# Designing a minibinder for RlmH

The target is RlmH from Porphyromonas, the methyltransferase that modifies pseudouridine 1915 of 23S ribosomal RNA. The site is a mostly helical surface where nonpolar side chains lie among charged ones, with loops alongside. Every structure and binding effect described here is computed, not measured.

Target sequence: MQGIKLLFVGKTDSPEIQKLMQEYQRRLSRFVPIEVEELPDLKNRKRLSQEEQKLEEGRQIKAAIGPQDQVVLLDERGKEPTSLQLAKMVEGWQMTVARKLVLVIGGPYGFSDEIYQAYPERLSLSRLTFNHQMVRLFLIEQVYRTYTIIHNHPYHHE

Starting binder, 65 residues: LDGPLAYTEREMRALGEDNEEAVVALYERMQRNYAHPRLTPEMRDFLKFFLKFIKIVLKYIRANR

Modelled complex:
Amino acid sequence: MQGIKLLFVGKTDSPEIQKLMQEYQRRLSRFVPIEVEELPDLKNRKRLSQEEQKLEEGRQIKAAIGPQDQVVLLDERGKEPTSLQLAKMVEGWQMTVARKLVLVIGGPYGFSDEIYQAYPERLSLSRLTFNHQMVRLFLIEQVYRTYTIIHNHPYHHE
Amino acid sequence: LDGPLAYTEREMRALGEDNEEAVVALYERMQRNYAHPRLTPEMRDFLKFFLKFIKIVLKYIRANR
Repeated sequence: MQGIKLLFVGKTDSPEIQKLMQEYQRRLSRFVPIEVEELPDLKNRKRLSQEEQKLEEGRQIKAAIGPQDQVVLLDERGKEPTSLQLAKMVEGWQMTVARKLVLVIGGPYGFSDEIYQAYPERLSLSRLTFNHQMVRLFLIEQVYRTYTIIHNHPYHHE
Repeated sequence: LDGPLAYTEREMRALGEDNEEAVVALYERMQRNYAHPRLTPEMRDFLKFFLKFIKIVLKYIRANR
């Protein structure tokens, strides 16, 4: 595995969330190569239906993903692993993935059908539905915690 | 004895479940961990950062009421 990519549809607007995500990314870089990519906001959003917006976002998502990347969509219908189960999943991907593990958070309307068909792996971290900004911060915290478990760090209790 | 940065799977899920009372309890417990006898300078630095993270979670929980 060449590293982890966190792929977000749209920019992170909150300076507080940006700062915390940057600190988690810095701490994560001690364990694994990690990048965060934020796809640009759609320019003509007011002219697009919800379905058209999902299709345009889908094109952006596909362009950011390589052919041998392992892609996992963040979706509330996905698996809800424990922290230990997530660590086992990530260890498995580290041994089998040729390029990057890509974790994707979609836009406000979710993913297009094409994206769901292209990328069958799902993950649900929680029932948290505040907004897509907080989900980003929670995702990077959970990835960090996974690596502390893999490296037998004292941040987790059973 | 638990380490100064340890939190349980239940506490971790409380951060994601919009449970203000449980998140406040976690925040207060982590604040008390500044007095933990095994706290290293590196752990103290992360604890300060983790308390900021919990405060942000609380801010968003309260804003959605």

The binder's third helix lies against target Leu20, Tyr24, Met134, Leu137 and Phe138, with salt bridges to target Glu16 and Arg27. Its first helix and the preceding loop reach target Thr82, Ser83 and Arg145. Each trial edits the best design so far and is compared with it. Edited residues always belong to the binder.

## Trial 1

Leu5, in the opening loop, has no steady contact, while Tyr60 in helix 3 rests on target Ile17 and Met134. Does glycine in place of Leu5, with arginine in place of Tyr60, impair binding?

Prediction: Yes, severely, and neither edit is kept. The variant cannot be placed reliably on the target. Arginine may suit the nonpolar patch poorly, and glycine may loosen the loop.

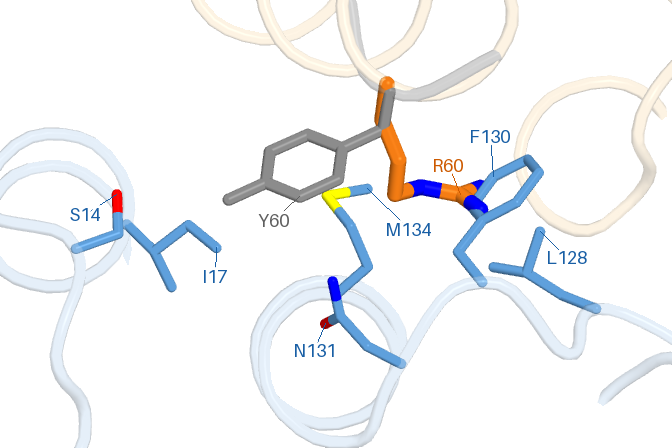
Arginine (orange) in place of Tyr60 (gray), overlaid on the earlier pose, with target residues in blue, including Ile17 and Met134. Each close-up shows one of several predicted models, with close polar atoms joined by dashes; a bond that most other predictions lack is treated as absent in the text.

## Trial 2

Loop residue Tyr7 hydrogen-bonds to target Glu141 and lies against Arg145. Glu9 in helix 1 touches target Thr82 and hydrogen-bonds to Ser83. Does arginine in place of both Tyr7 and Glu9 strengthen, weaken or preserve binding?

Prediction: It weakens binding greatly, by this estimate, so the starting design stays. No dependable pose emerges. Lost hydrogen bonds and added positive charge near target Arg145 are plausible causes.

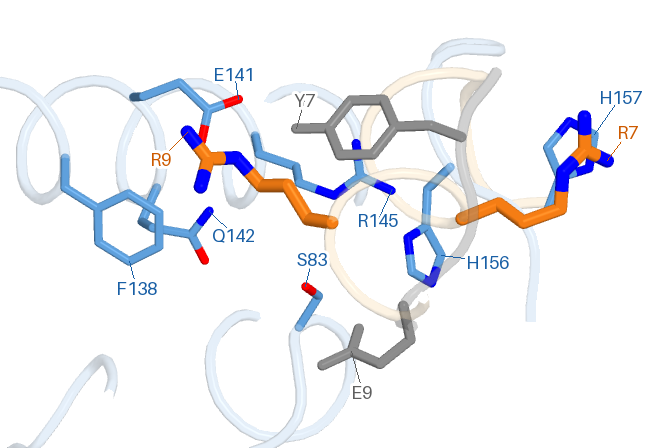
Arginines in place of Tyr7 and Glu9, overlaid on the earlier pose near target Ser83, Glu141 and Arg145.

## Trial 3

Arg13 in helix 1 grazes target Glu80, and Asp45 in helix 3 forms a salt bridge with target Arg27. How is binding affected by lysine in place of Arg13 and leucine in place of Asp45?

Prediction: Negatively, and the pair is dropped. The new contacts are uncertain. Lysine preserves its position's charge, so the likelier cost is that target Arg27 loses a polar partner.

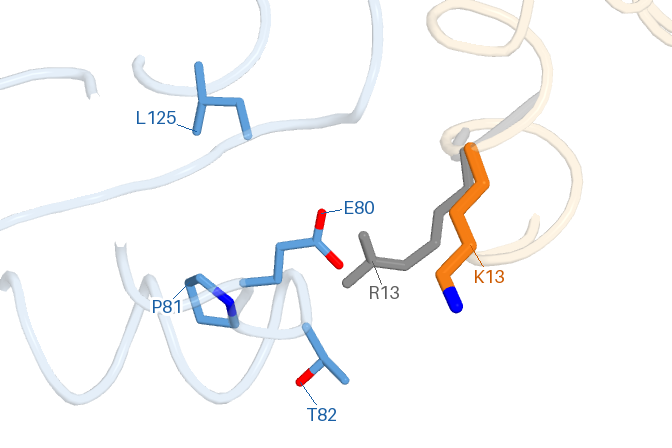
Lysine in place of Arg13, overlaid on the earlier pose near target Glu80 and Pro81.

## Trial 4

In helix 3, Phe49 sits against target Leu20, Glu23 and Tyr24, while Lys52 just reaches target Leu20. Is isoleucine in place of Phe49, with phenylalanine in place of Lys52, an upgrade?

Prediction: No, a large downgrade, and it is set aside. Without a trustworthy pose, contacts cannot explain the loss. Isoleucine branches close to the backbone and may fit this helical position badly.

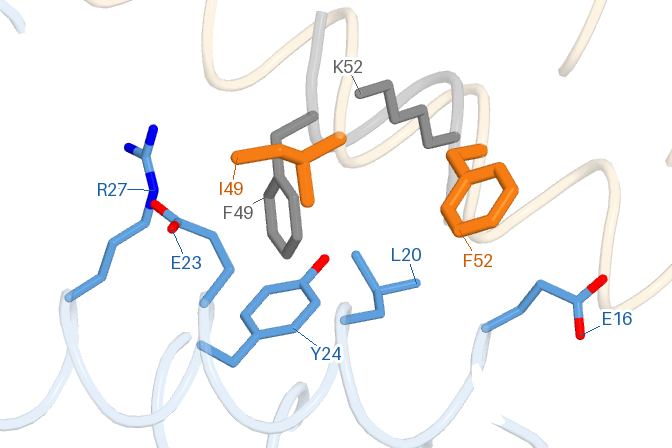
Isoleucine in place of Phe49 and phenylalanine in place of Lys52, near target Leu20, Glu23 and Tyr24.

## Trial 5

Also in helix 3, Phe46 leans on target Tyr144, and Asn64 has no lasting contact. Valine in place of Phe46 and glutamate in place of Asn64: good idea or bad idea for binding?

Prediction: Neither, really. Binding holds steady, and the edits are not adopted. Val46 meets target Tyr155, Glu64 meets target Phe130, and binder Met43 gains target Pro154. These contacts may offset the missing ring.

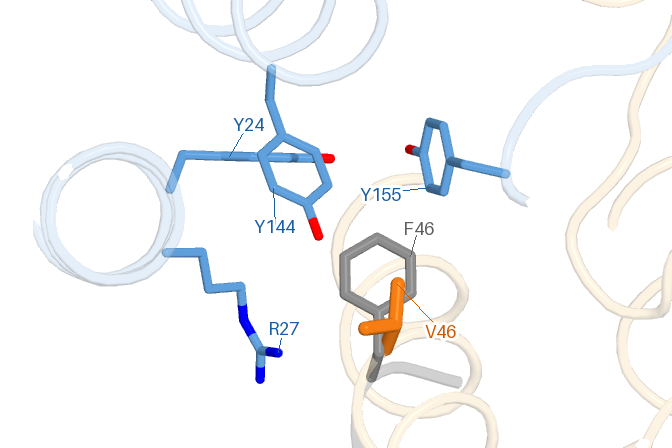
Valine in place of Phe46, near target Tyr144 and Tyr155.

## Trial 6

Loop residue Asp2 has no regular partner, while Met12 in helix 1 presses on target Phe138 and Gln142. Does glutamine in place of both Asp2 and Met12 impair binding?

Prediction: No; binding is left about intact, and the starting design remains. Gln2 stays free, and Gln12 only brushes target Pro81, Thr82, Ser83 and Gln142. The methionine's packing therefore seems dispensable.

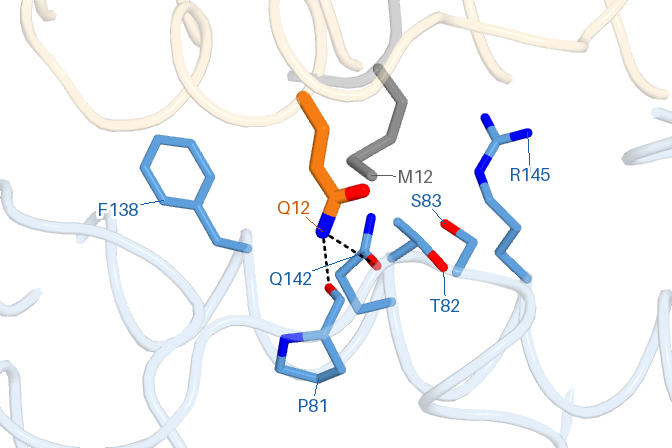
Glutamine in place of Met12, near target Ser83, Phe138 and Gln142.

## Trial 7

Gly16 in helix 1 skims target Ser126, Arg127 and Leu128. Phe49 still contacts target Leu20, Glu23 and Tyr24. Does lysine in place of Gly16, with leucine in place of Phe49, strengthen, weaken or preserve binding?

Prediction: It strengthens binding greatly, by this estimate, and both edits are carried forward. Lys16 forms a salt bridge with target Glu80. Leu49 nestles among target Glu23, Tyr24 and Arg27, its backbone hydrogen-bonding to that tyrosine. Binder Lys52 now pairs with target Glu23 and binder Ile56 reaches target Leu137, although binder Lys48 nears the like-charged target Arg27. The smaller leucine may seat helix 3 better, but either edit could contribute.

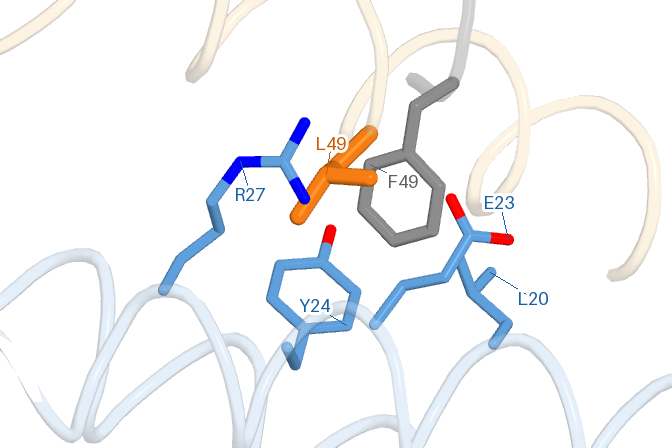
Leucine in place of Phe49, near target Glu23, Tyr24 and Arg27.

## Trial 8

Loop residue Asp18 lightly touches target Leu128 and Phe130, and Phe50 in helix 3 lies against target Glu141. How is binding affected by glycine in place of Asp18 and aspartate in place of Phe50?

Prediction: Positively, making this the best design so far. Gly18 just grazes target Leu128. Asp50 forms a salt bridge with target Arg145 and a hydrogen bond to Tyr155, which may outweigh repulsion from target Glu141. The pose also shifts, bringing binder Leu5 and Ala6 onto target Tyr155 and parting binder Lys48 from target Arg27, so the gain may have several sources.

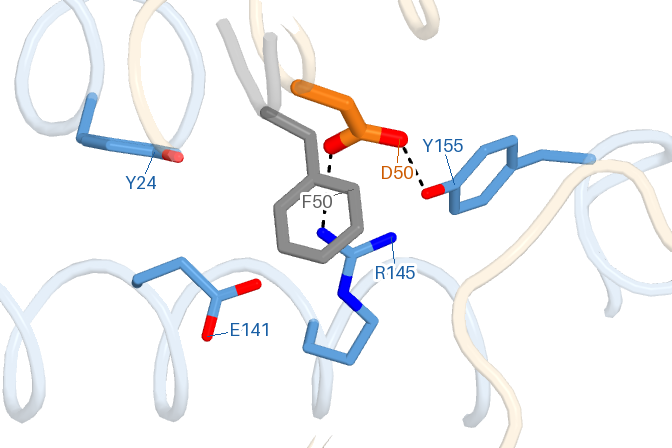
Aspartate in place of Phe50, near target Glu141, Arg145 and Tyr155.

## Trial 9

Leu15 in helix 1 rests on target Phe138. Phe53 in helix 3 fits among target Leu20, Tyr24, Leu137, Phe138 and Glu141. Is valine in place of Leu15, with arginine in place of Phe53, an upgrade?

Prediction: No, a steep downgrade, and both are discarded. Val15 only brushes target Phe130. Arg53 hydrogen-bonds to target Tyr24 but approaches the positive Arg145. Both positions lose target Phe138, and a charge in this largely nonpolar spot probably adds to the cost.

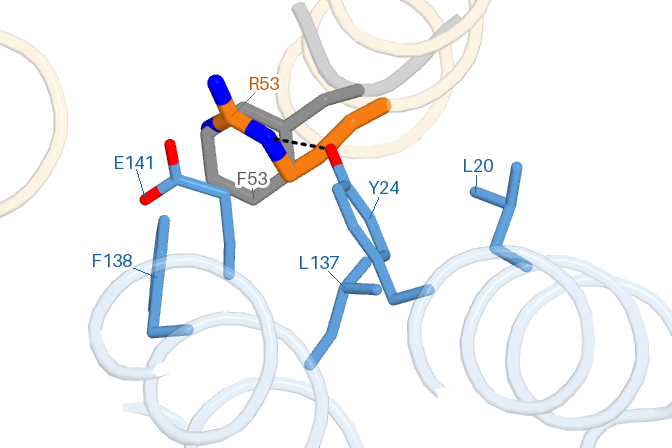
Arginine in place of Phe53, near target Tyr24, Leu137 and Phe138.

## Trial 10

Lys16 pairs with target Glu80 and lies along Leu125, Ser126 and Phe138, while Asp45 pairs with target Arg27. Leucine in place of Lys16 and serine in place of Asp45: good idea or bad idea?

Prediction: Neither. Binding hardly moves, and the best design so far stands. Leu16 retains contact with target Leu125 and Phe138, and Ser45 hydrogen-bonds to target Arg27. Packing and hydrogen bonding can apparently substitute for these two salt bridges.

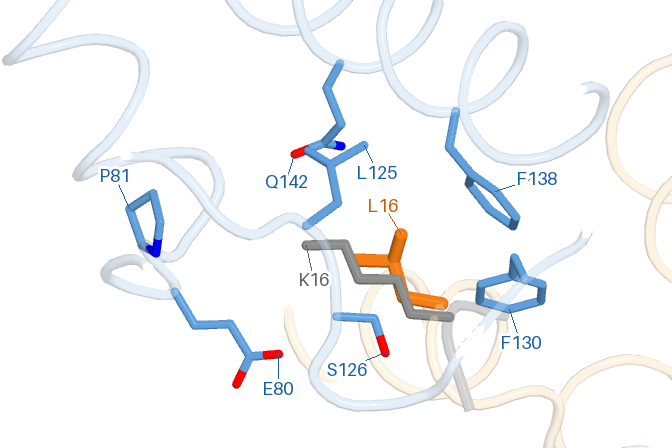
Leucine in place of Lys16, near target Glu80, Leu125 and Phe138.

## Trial 11

Lys16 holds those same contacts, and Leu49 is tucked among target Glu23, Tyr24, Arg27 and Tyr144. Does serine in place of Lys16, with glutamate in place of Leu49, impair binding?

Prediction: Yes, heavily, so neither is kept. The pose shifts, and Ser16 contacts target Ser126 and Arg127. Glu49 gains a salt bridge to target Arg27 but sits near the negative Glu23 and loses both target tyrosines. One new charge pair seems poor compensation for that packing.

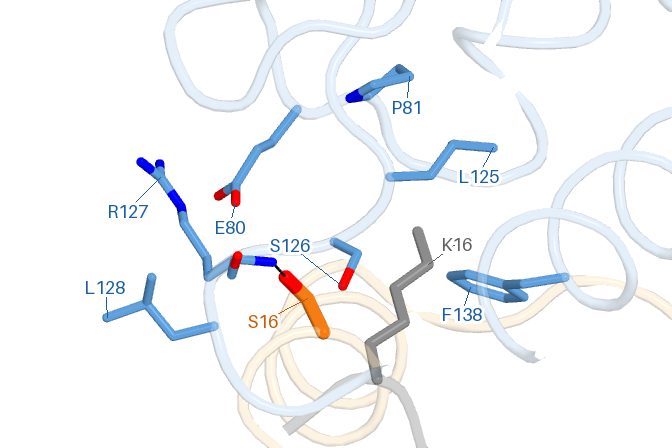
Serine in place of Lys16, near target Glu80, Ser126 and Arg127.

## Trial 12

Tyr7 lies against target Arg145, and Phe46 now touches target Tyr144, Thr148, His153 and Tyr155. Does isoleucine in place of Tyr7, with serine in place of Phe46, strengthen, weaken or preserve binding?

Prediction: It strengthens binding, by this estimate, and both edits are carried forward. Ile7 keeps the contact with target Arg145, while Ser46 has no steady partner. Binder Glu9 gains a hydrogen bond to the backbone of target Leu84, and binder Lys16 trades target Glu80 for Gln142. The edited residues' own contacts do not explain the gain; smaller side chains may let helix 1 settle better.

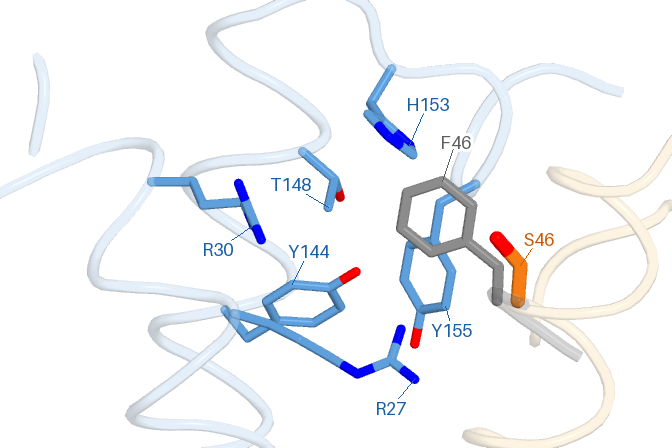
Serine in place of Phe46, near target Tyr144, Thr148, His153 and Tyr155.

## Trial 13

Leu49 contacts target Glu23, Tyr24, Arg27 and Tyr144. Farther along helix 3, Ile56 contacts target Glu16, Leu20 and Leu137. How is binding affected by aspartate in place of Leu49 and tyrosine in place of Ile56?

Prediction: Very negatively, and the pair is dropped. Asp49 bridges to target Arg27 but faces the like charge of Glu23 and loses Tyr144. Tyr56 adds target Ile17 and Met134 to the old contacts. The acid at binder position 49 is the likelier problem, though tyrosine's bulk could also matter.

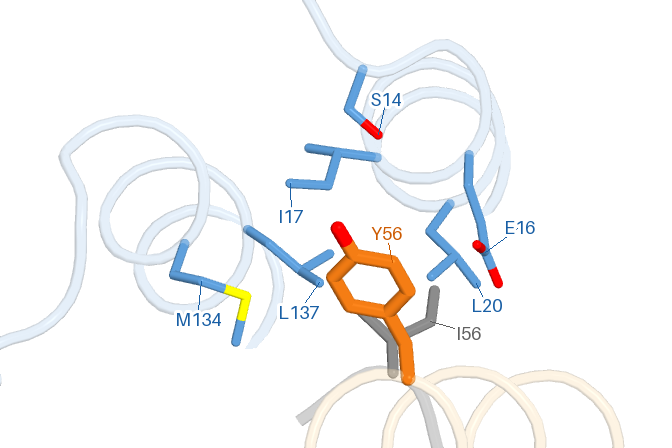
Tyrosine in place of Ile56, near target Ile17, Leu20 and Met134.

## Trial 14

Leu15 touches target Phe138, and Leu49 occupies its niche beside target Tyr24 and Tyr144. Is phenylalanine in place of Leu15, with isoleucine in place of Leu49, an upgrade?

Prediction: No, a major downgrade, so both leucines stay. Phe15 loses target Phe138 and scarcely reaches Phe130. Ile49 keeps target Glu23, Tyr24 and Arg27 but loses Tyr144. Binder Glu9 and Lys16 each give up a hydrogen bond. Both edits are nonpolar, which suggests that shape matters at one or both positions.

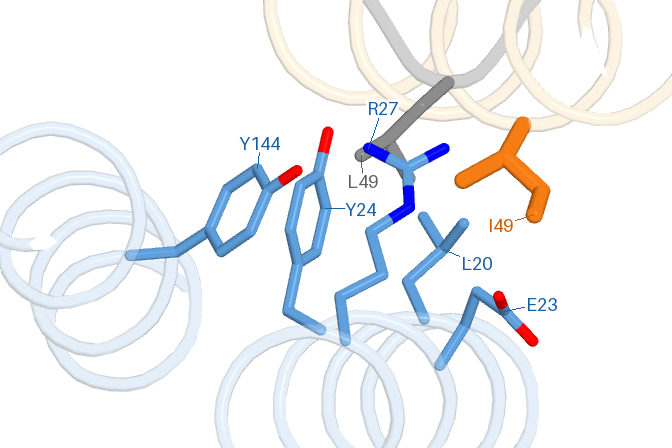
Isoleucine in place of Leu49, near target Tyr24, Arg27 and Tyr144.

## Trial 15

Leu5 has no persistent contact, and Ile56 sits against target Glu16, Leu20 and Leu137. Proline in place of Leu5 and valine in place of Ile56: good idea or bad idea?

Prediction: Neither, really. Binding stays about level, and the edits are left behind. Pro5 remains unengaged, and Val56 reaches the same three target residues, which may explain the tolerance despite a few lost contacts elsewhere.

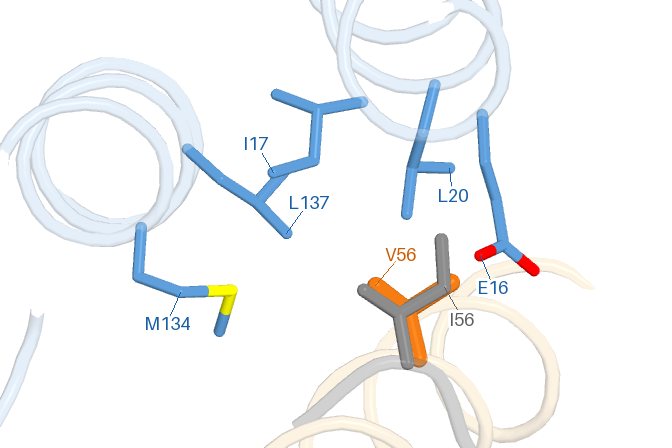
Valine in place of Ile56, near target Glu16, Leu20 and Leu137.

## Trial 16

Lys16 runs along target Leu125, Ser126 and Phe138 and hydrogen-bonds to Gln142. Leu49 lies among target Glu23, Tyr24, Arg27 and Tyr144. Does histidine in place of Lys16, with serine in place of Leu49, impair binding?

Prediction: Yes, sharply, and neither is adopted. His16 hydrogen-bonds to the backbone of target Leu125. Ser49 hydrogen-bonds to target Glu23 and Arg27 but loses Tyr144, and binder Leu15 leaves target Phe138. Serine is probably too small and polar to replace leucine, although histidine may share the blame.

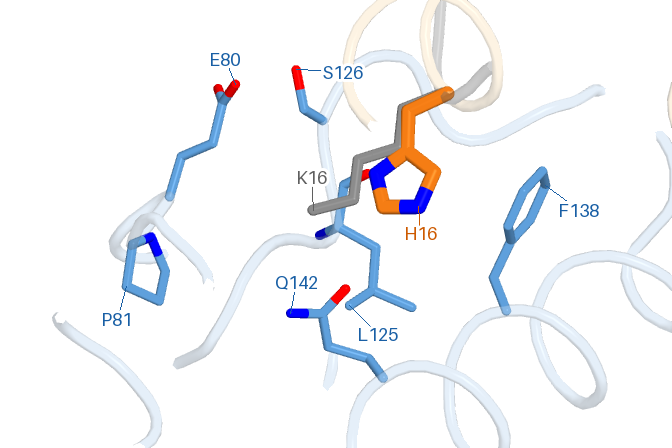
Histidine in place of Lys16, near target Leu125, Ser126 and Phe138.

## Trial 17

Lys16 again contacts target Leu125, Ser126, Phe138 and Gln142, while its helix 1 neighbor Glu17 has no steady partner. Does asparagine in place of Lys16, with tyrosine in place of Glu17, strengthen, weaken or preserve binding?

Prediction: It preserves binding, by this estimate, and the best design so far is unchanged. Asn16 makes backbone-to-backbone hydrogen bonds with target Arg127 and Leu128, and Tyr17 hydrogen-bonds to target Glu80 and Arg127. These gains may be canceled by losses, including the salt bridge between binder Lys52 and target Glu23.

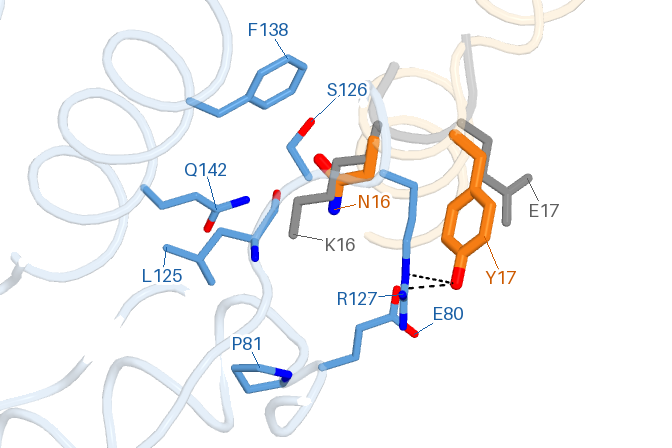
Asparagine in place of Lys16 and tyrosine in place of Glu17, near target Glu80, Ser126 and Arg127.

## What this target wants from a binder

The best design overall comes from trial 12. It carries Ile7, Lys16, Gly18, Ser46, Leu49 and Asp50, has a confidently modeled interface, and is predicted to bind far better than the start.

Final sequence: LDGPLAITEREMRALKEGNEEAVVALYERMQRNYAHPRLTPEMRDSLKLDLKFIKIVLKYIRANR

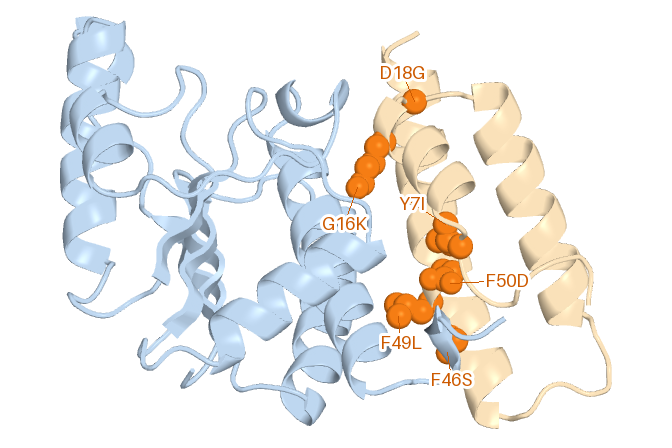
The final complex, with the target pale blue, the binder pale orange and side chains that differ from the start as orange spheres.

Because the edits come in pairs, preferences at single positions are inferences. The predictions favor a nonpolar face on binder helix 3, made of Leu49, Phe53, Ile56, Val57 and Tyr60, covering the target from Tyr24 across Leu20, Leu137 and Phe138 to Ile17 and Met134. Leucine at binder position 49 has the most support, while valine appears acceptable at 56. Polar partners line this face: binder Asp45 or Ser45 for target Arg27, and binder Lys52 and Lys59 for target Glu23 and Glu16.

On helix 1, the predictions favor binder Leu15 against target Phe138 and binder Glu9 hydrogen-bonding to the backbone of target Ser83 and Leu84. Binder position 16 accepts lysine, leucine or asparagine, and positions 7, 46 and 50 appear not to need aromatic rings.

The binder edits to avoid, by these predictions, are acids, serine or isoleucine at 49, valine or phenylalanine at 15, leucine at 45, and arginine at 53, at 60, or at 7 and 9 together.